# Shaping a minibinder against a STAS domain

The target, a STAS domain-containing protein: MTGAAPRPCERETGMRQRGDVHVEQGGALWVMEGEIDNAVRERREAQLRDAAAGRRITVDLTRVTFMDSGGLRLLYHAAEHSPEPPVLRGVPHHVAERLDVAGATTMFVVVPRESSQG

The starting design, a 75-residue minibinder: NVTLKDINKKIKELSKDPSVKGKRKTFVYIMRYMLDGELEDILRADGKSEEEVKEIVEEIKKYLEELREEIKAMQ

The two are predicted to dock like this:
């Protein structure tokens, strides 16, 4: 570890850059993983806009560990470009709650993440 | 660097489609700017006073609620 910026301490831990989104099925499937924030949005927004295929979009959130407003903005982009409400699969609880509070839930088909509830 | 003029132009364009699809697209477009006070910042950059910002945001919230109800009625 360097005492200066060259030491890779910041590359070693906690970097938000581990989040990403990529498209499959010609733009109809958006697979998200890790921490979906504004860094991910800035990096991928243009690609996602260009990948819209005029087909219903499914967003797979199964591997998402965290989502903030940057990620929510991408979900709204998906809804804007999808001819039918996008299907959100594996949705974390706090994301579903934010959509509900915003009154936006019916703009999607929300499939909650399966978990032991009790 | 989206301006209030850009947003108004896009909303007018999307609102030309009266179907549930058009209303849904208009709704989610506006919702993008409701995040993290972004709409308020755009209004301030346009020169709106804090009182005007509050009034406009409340009007937009009412419009969003009307869109949501219309979409529900059409589905």
């Amino acid at each position: 570890m360097t005492g200066a910026a060259p030491r890779p301490c910041e590359r070693e831990t906690g970097m938000r850059q581990r989040g990403d989104v990529h498209v499959e099925q010609g733009g109809a499937l958006w697979v998200m993983e890790g921490e979906i924030d504004n860094a991910v949005r800035e990096r991928r927004e243009a690609q996602l806009r260009d990948a819209a295929a005029g087909r219903r979009i499914t967003v797979d959130l199964t591997r998402v560990t965290f989502m903030d407003s940057g990620g929510l903005r991408l979900l709204y982009h998906a809804a804007e470009h999808s001819p039918e409400p996008p299907v959100l699969r594996g949705v974390p609880h706090h994301v579903a709650e934010r959509l509900d509070v915003a009154g936006a839930t019916t703009m999607f088909v929300v499939v909650p993440r399966e978990s032991s509830q009790g | 660097n989206v301006t209030l003029k850009d947003i108004n132009k896009k909303i007018k364009e999307l609102s030309k489609d009266p179907s549930v699809k058009g209303k849904r697209k208009t709704f989610v477009y506006i919702m993008r700017y409701m995040l993290d006070g972004e709409l308020e910042d755009i209004l301030r950059a346009d020169g709106k006073s804090e009182e005007e910002v509050k009034e406009i945001v409340e009007e937009i919230k009412k419009y969003l609620e009307e869109l949501r109800e219309e979409i529900k009625a059409m589905q």

The site comprises a target helix bearing Arg73, Tyr76 and Glu80, the loop around Pro83, and a patch from Ala102 to Met107. The binder lays helix 2 across it, while the following loop and helix 3 reach target Arg73 and helix 4 meets the patch.

All structures and binding effects here are computed, and none is an experimental observation. Each trial makes substitutions in the template, the best binder so far, which changes only when a trial improves on it.

## Helix 2 across the site

What happens when helix 2 receives R24L and Y33T?

Prediction: Computed binding goes down sharply. In the template, binder Arg24 hydrogen-bonds to the backbone of target Pro83 and lies against Glu84, Pro85 and Met107, while binder Tyr33 only grazes target Arg73. Leucine's side chain cannot form that bond, but the variant has no reliable placement, leaving the cause open.

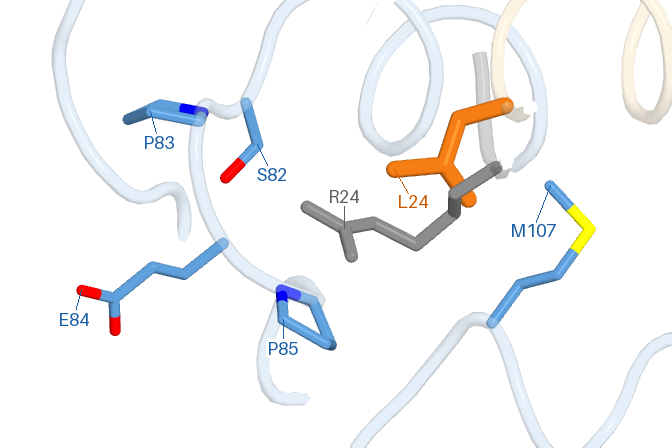
R24L near target Pro83, Pro85 and Met107, with the old side chain gray, the new one orange and target residues blue. Throughout, dashed lines are the polar contacts of just the one model drawn; the text goes by what most predictions agree on, which may be fewer bonds.

How do V28L and M31Q fare in the middle of this helix?

Prediction: The predicted effect is negative. Binder Leu28 keeps valine's target partners, Tyr76, Ala79, Glu80 and Met107. Binder Gln31 stays on target Tyr76 and adds a hydrogen bond to the Ala102 backbone, but binder Arg32 loses its bond to target His77. The bulkier leucine may shift the helix.

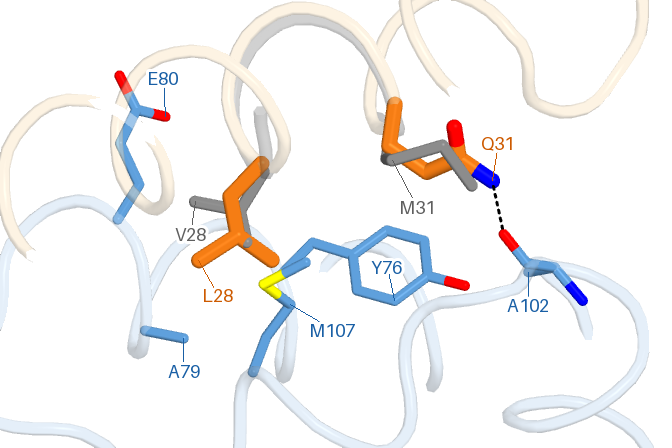
V28L and M31Q beside target Tyr76, Ala79, Glu80 and Ala102.

What about M31L and Y33F, with R68K in helix 4?

Prediction: The trio is predicted to destabilize the complex greatly. Binder Met31 rests on target Tyr76 in the template, and binder Arg68 on target Gly103. Although each substitution is conservative, no dependable bound arrangement emerges, so contacts cannot explain the drop.

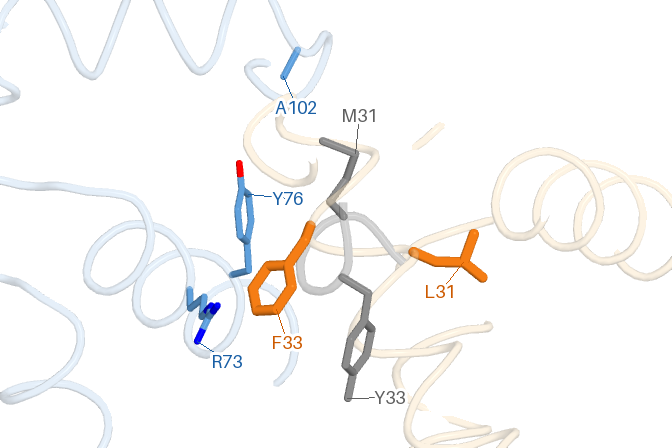
Y33F and M31L near target Arg73, Tyr76 and Ala102.

What follows from F27I and R32N, both in helix 2?

Prediction: Computed binding falls steeply. Binder Arg32 stretches along target Arg73, Tyr76 and His77 and forms a salt bridge with Glu80, whereas the short, neutral asparagine only hydrogen-bonds to Arg73. Binder Ile27 keeps target Met107 but loses Ala104. Lost reach at either position could be responsible.

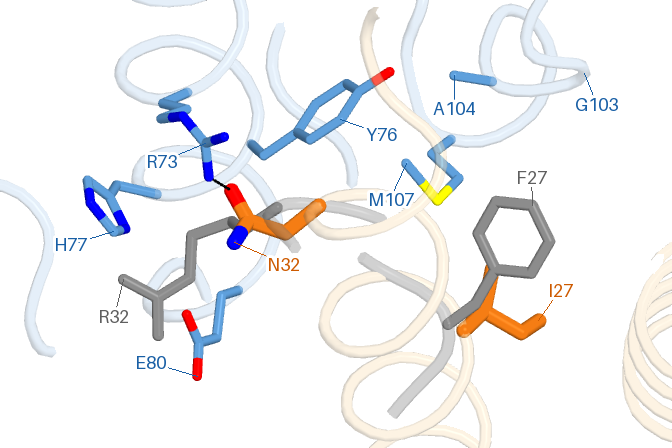
R32N and F27I with target Arg73, His77, Glu80, Ala104 and Met107.

## The Met107 patch and the binder's loops

Where do F27Y and the loop substitutions D36E and Q75D lead?

Prediction: The predicted effect is strongly negative. In the template, binder Phe27 covers target Ala104 and Met107, binder Asp36 hydrogen-bonds to target Ser69, and the binder's terminal Gln75 brushes target Thr106. A hydroxyl may suit the nonpolar patch poorly, but the variant's position is too uncertain to tell.

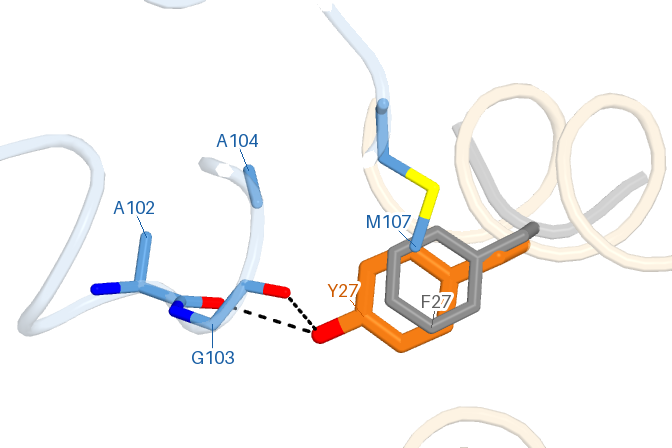
F27Y facing target Gly103, Ala104 and Met107.

How does the complex respond to R24F, F27W and I71M?

Prediction: Computed binding goes far down. All three original residues, from helices 2 and 4, touch target Met107, and the variant finds no convincing fit. Larger rings might crowd this spot, and phenylalanine lacks arginine's hydrogen-bond donors.

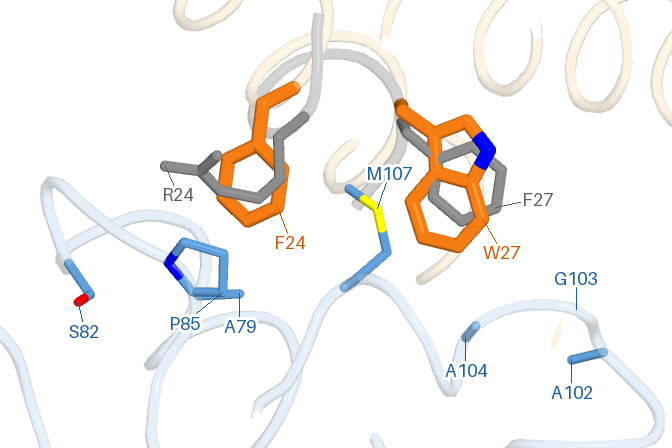
R24F and F27W near target Pro85, Ala104 and Met107.

What comes of pairing D36G with R68Q?

Prediction: The pair is predicted to destabilize the complex markedly. Binder Gln68 hydrogen-bonds to the backbone of target Gly103, where arginine simply rests. Binder Gly36, however, gives up the bond to target Ser69. That loss, or a floppier loop, may outweigh the new bond.

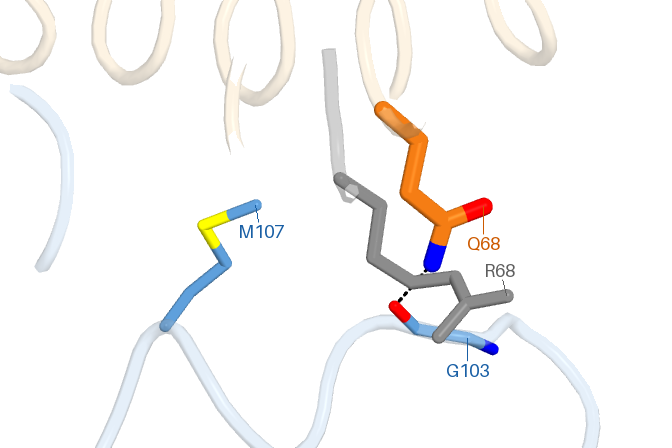
R68Q beside target Gly103 and Met107.

And M31I, together with R68K and A73K in helix 4?

Prediction: Computed binding goes down. Binder Ile31 still meets target Tyr76, binder residue 68 moves from target Gly103 to Met107, and binder residue 73 has no lasting contact either way. Binder Asp36 even gains a salt bridge to target Arg73, so the contacts offer no clear explanation.

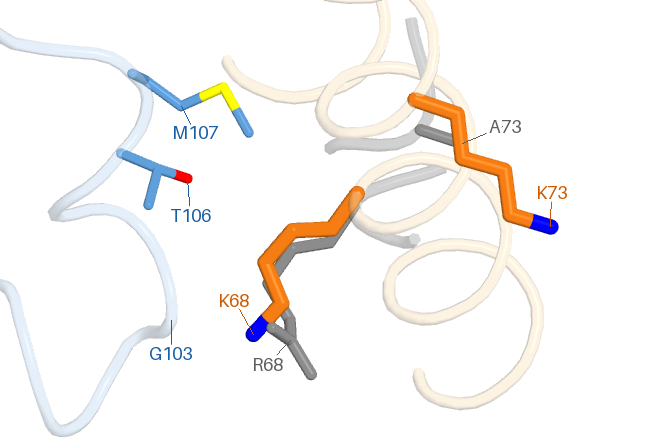
R68K and A73K with target Gly103, Thr106 and Met107.

What does F27Y do in the company of Q75N?

Prediction: The predicted effect is large and negative. Binder Tyr27 keeps target Met107 and hydrogen-bonds to the Gly103 backbone, but leaves Ala104. Binder residue 75 loses only a faint touch on target Thr106. Tyrosine is therefore the likelier cause, although it is not tested alone.

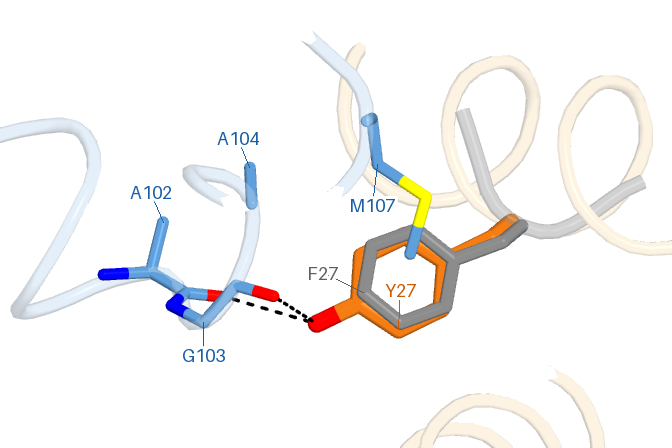
F27Y against target Gly103, Ala104 and Met107.

## Along the target helix, from Ser69 to His81

What is the effect of M31W with D36L?

Prediction: Computed binding drops a long way. Binder Trp31 reaches beyond target Tyr76 to Ala104 and Phe108, while binder Leu36 leans on target Arg41 and Ser69 without aspartate's hydrogen bond. Binder Arg32 parts from target His77, and binder Lys21 from target Pro83. Added bulk may gain local contact by displacing the helix.

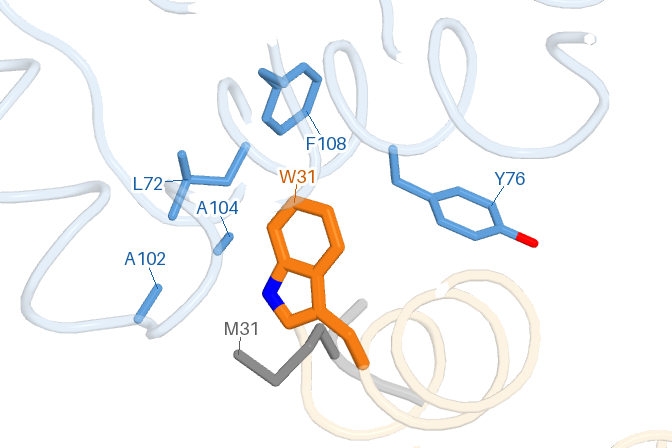
M31W among target Leu72, Tyr76, Ala104 and Phe108.

How do K21A and M31L, both in helix 2, compare with the template?

Prediction: They are predicted to stabilize the complex, and both enter the template. Binder Ala21 largely withdraws from target Pro83, and binder Leu31 takes methionine's place on target Tyr76. Target Arg73 gains a hydrogen bond from the binder's Leu35 backbone and a salt bridge with its Asp36, though binder Arg32 loses its bond to target His77. The less flexible leucine may seat well against the ring, but either substitution could supply the gain.

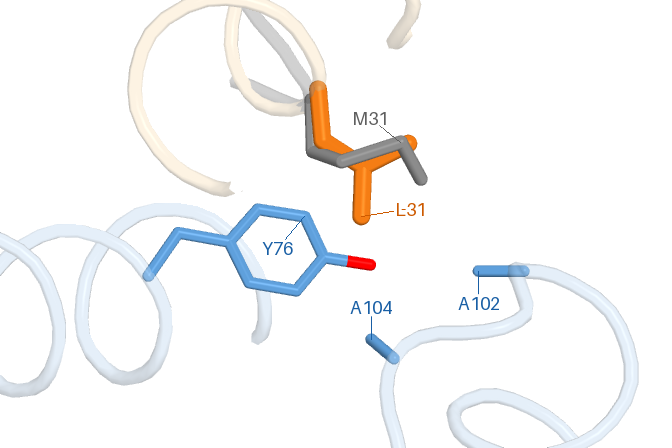
M31L beside target Tyr76, Ala102 and Ala104.

What if D36S in the loop accompanies E38W in helix 3?

Prediction: The predicted effect is heavily negative. Binder Asp36 and Glu38 both form salt bridges with target Arg73. Serine preserves the hydrogen bond to target Ser69 and tryptophan lies against target Arg73, but neither is charged. This suggests that the arginine needs an acidic partner.

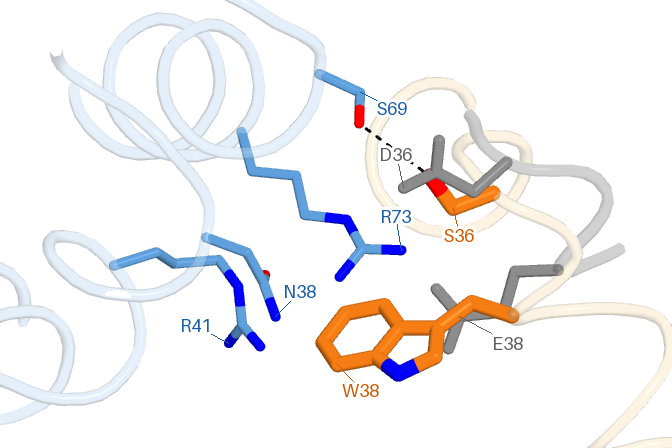
D36S and E38W near target Arg41, Ser69 and Arg73.

Which way do K25N in helix 2 and the terminal Q75T move things?

Prediction: Computed binding goes down. Binder residue 25 leaves target Glu80 to hydrogen-bond with His81, and binder Thr75 makes no stable contact. Binder Tyr29 also loses target Glu80, and the binder's Leu35 backbone releases target Arg73. The new bonds apparently do not repay these losses.

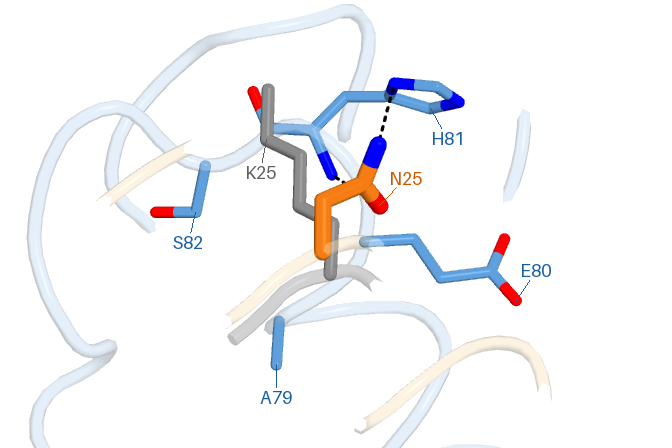
K25N next to target Glu80 and His81.

## The flanks and the centre of the interface

What should we expect from E38A, R68W and Q75R?

Prediction: The set is predicted to destabilize the complex severely. Alanine cannot keep binder Glu38's salt bridge to target Arg73, and tryptophan puts a broad ring where binder Arg68 meets target Gly103. With no trustworthy placement for the variant, these remain only possible causes.

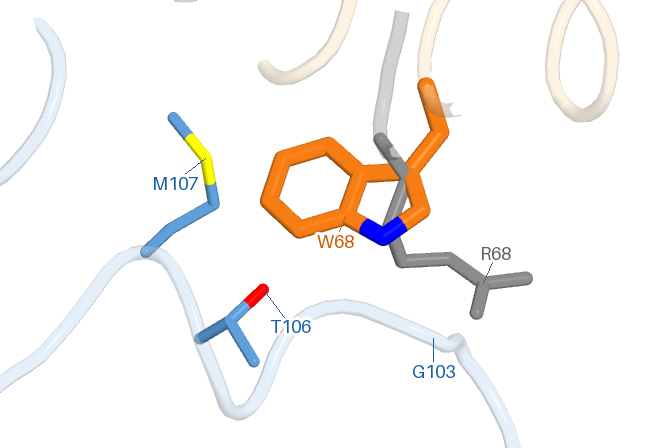
R68W near target Gly103, Thr106 and Met107.

How does helix 2 take Y29F and L31E?

Prediction: Computed binding is essentially unchanged, and the template stays. Binder Phe29 touches target Glu80 as tyrosine does, and binder Glu31 rests on target Tyr76 as leucine does, perhaps through its methylene groups. A new salt bridge between binder Lys10 and target Glu80 could be masking a cost.

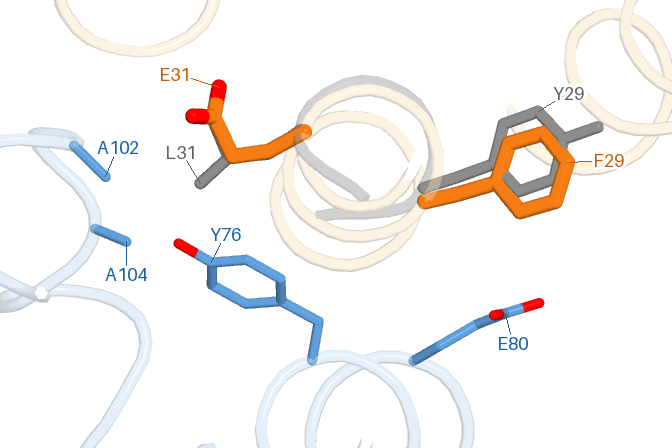
L31E and Y29F with target Tyr76 and Glu80.

What results from R24H, V28N and R68Y?

Prediction: The predicted effect is sharply negative. In this template, binder Arg24 touches target Pro85 and Met107, binder Val28 meets target Ala79, Glu80 and Met107, and binder Arg68 meets target Gly103. Burying a polar asparagine may be costly, but no well-defined complex forms to show it.

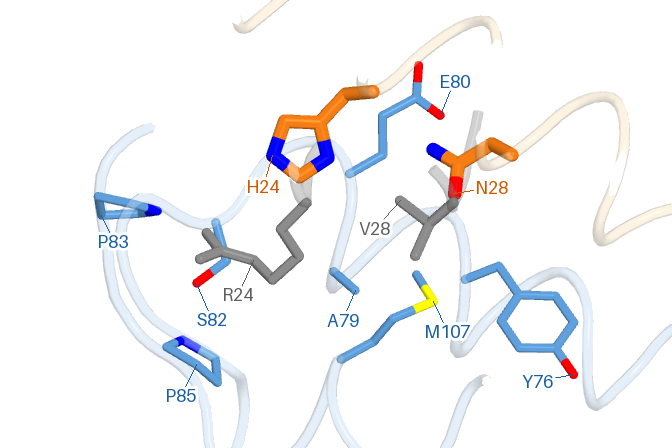
V28N and R24H near target Ala79, Glu80, Pro85 and Met107.

What do V20A and V28A in helix 2 bring, along with R68K?

Prediction: Computed binding goes up, and all three join the template. Binder Ala28 keeps valine's partners, binder Lys68 stays on target Gly103, and binder residue 20 remains without steady contact. Binder Arg24 gains a hydrogen bond to the backbone of target Ala79, binder Leu31 takes over target Ala104 from binder Phe27, and binder Lys72 reaches target Thr106, while binder Ile71 leaves target Met107. A smaller residue 28 may let the helix settle closer, though its contribution is not isolated.

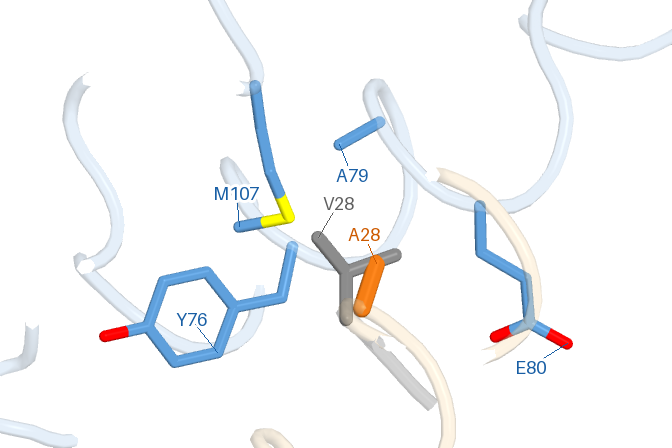
V28A facing target Tyr76, Ala79, Glu80 and Met107.

What happens with L31I in helix 2 and L35I in the adjoining loop?

Prediction: The pair is predicted to destabilize the complex substantially. Both residues keep target Tyr76, but binder residue 31 loses target Ala104 and binder residue 35 loses target Leu72. Isoleucine branches nearer the backbone than leucine, so it may fail to fill the same recesses.

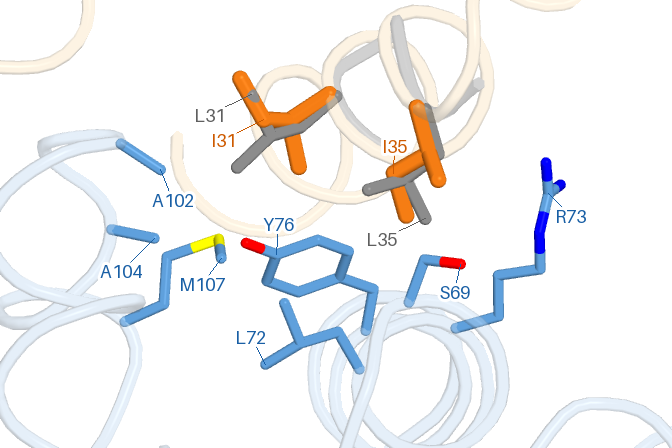
L35I and L31I among target Leu72, Arg73, Tyr76 and Ala104.

How do A21I and A28G play out in helix 2?

Prediction: Computed binding goes down steeply. Binder Ala21 scarcely reaches target Pro83, whereas binder Ala28 nestles against target Ala79, Glu80 and Met107. Glycine removes that methyl group and tends to loosen helices, and isoleucine adds bulk at the edge. The variant cannot be placed reliably, so either may matter.

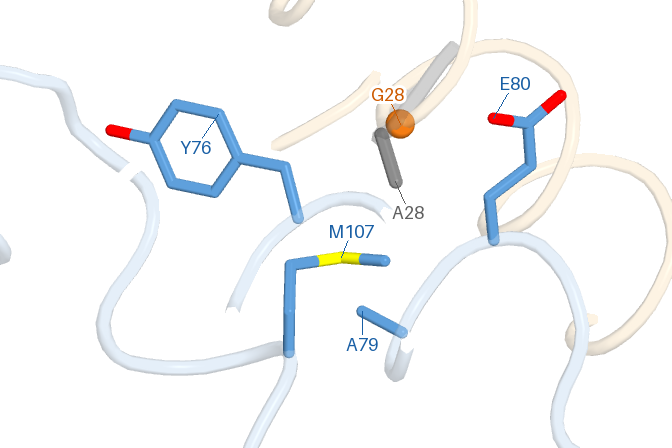
A28G near target Ala79, Glu80 and Met107.

## What the site wants from a binder

The best design carries V20A, K21A, V28A, M31L and R68K, and its computed binding is far better than that of the start.

Its sequence: NVTLKDINKKIKELSKDPSAAGKRKTFAYILRYMLDGELEDILRADGKSEEEVKEIVEEIKKYLEELKEEIKAMQ

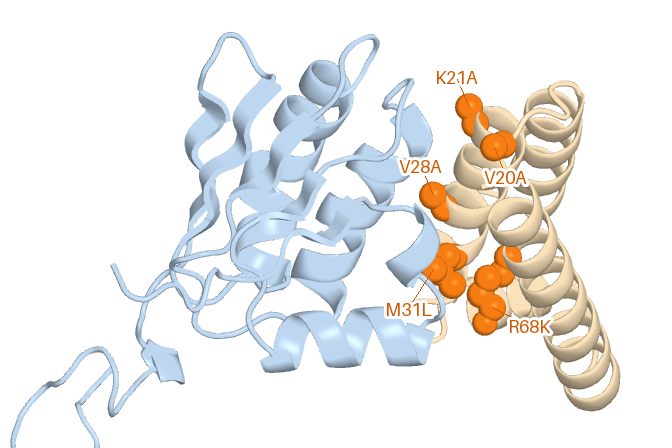
The whole final complex, with the target pale blue, the binder pale orange and side chains that differ from the start as orange spheres.

Because substitutions always come in groups, preferences at single positions are inferences. At the centre, the predictions favor closely fitted nonpolar side chains: binder Phe27 on target Gly103 and Met107, a small alanine at binder position 28 against target Ala79, and leucines at binder positions 31 and 35 around target Tyr76. Position 31 has some latitude, since glutamate is tolerated there alongside Y29F.

Around this core, they favor long or charged side chains. Binder Arg24 hydrogen-bonds to the target backbone at Ala79, Ser82 and Pro83. Binder Arg32 pairs with target Glu80, which binder Lys25 and Tyr29 also touch. Binder Asp36 and Glu38 engage target Ser69 and Arg73 respectively, and binder Lys68 and Lys72 rest on target Gly103 and Thr106.

The predictions disfavor designs that replace binder Arg24, Phe27, Arg32 or Tyr33, remove the acids at 36 and 38, put isoleucine at 31 or 35 or tryptophan at 31, or give position 28 leucine, asparagine or glycine. Above all, they favor preserving this fit and its charge pairs over adding bulk or a new hydrogen bond at their expense.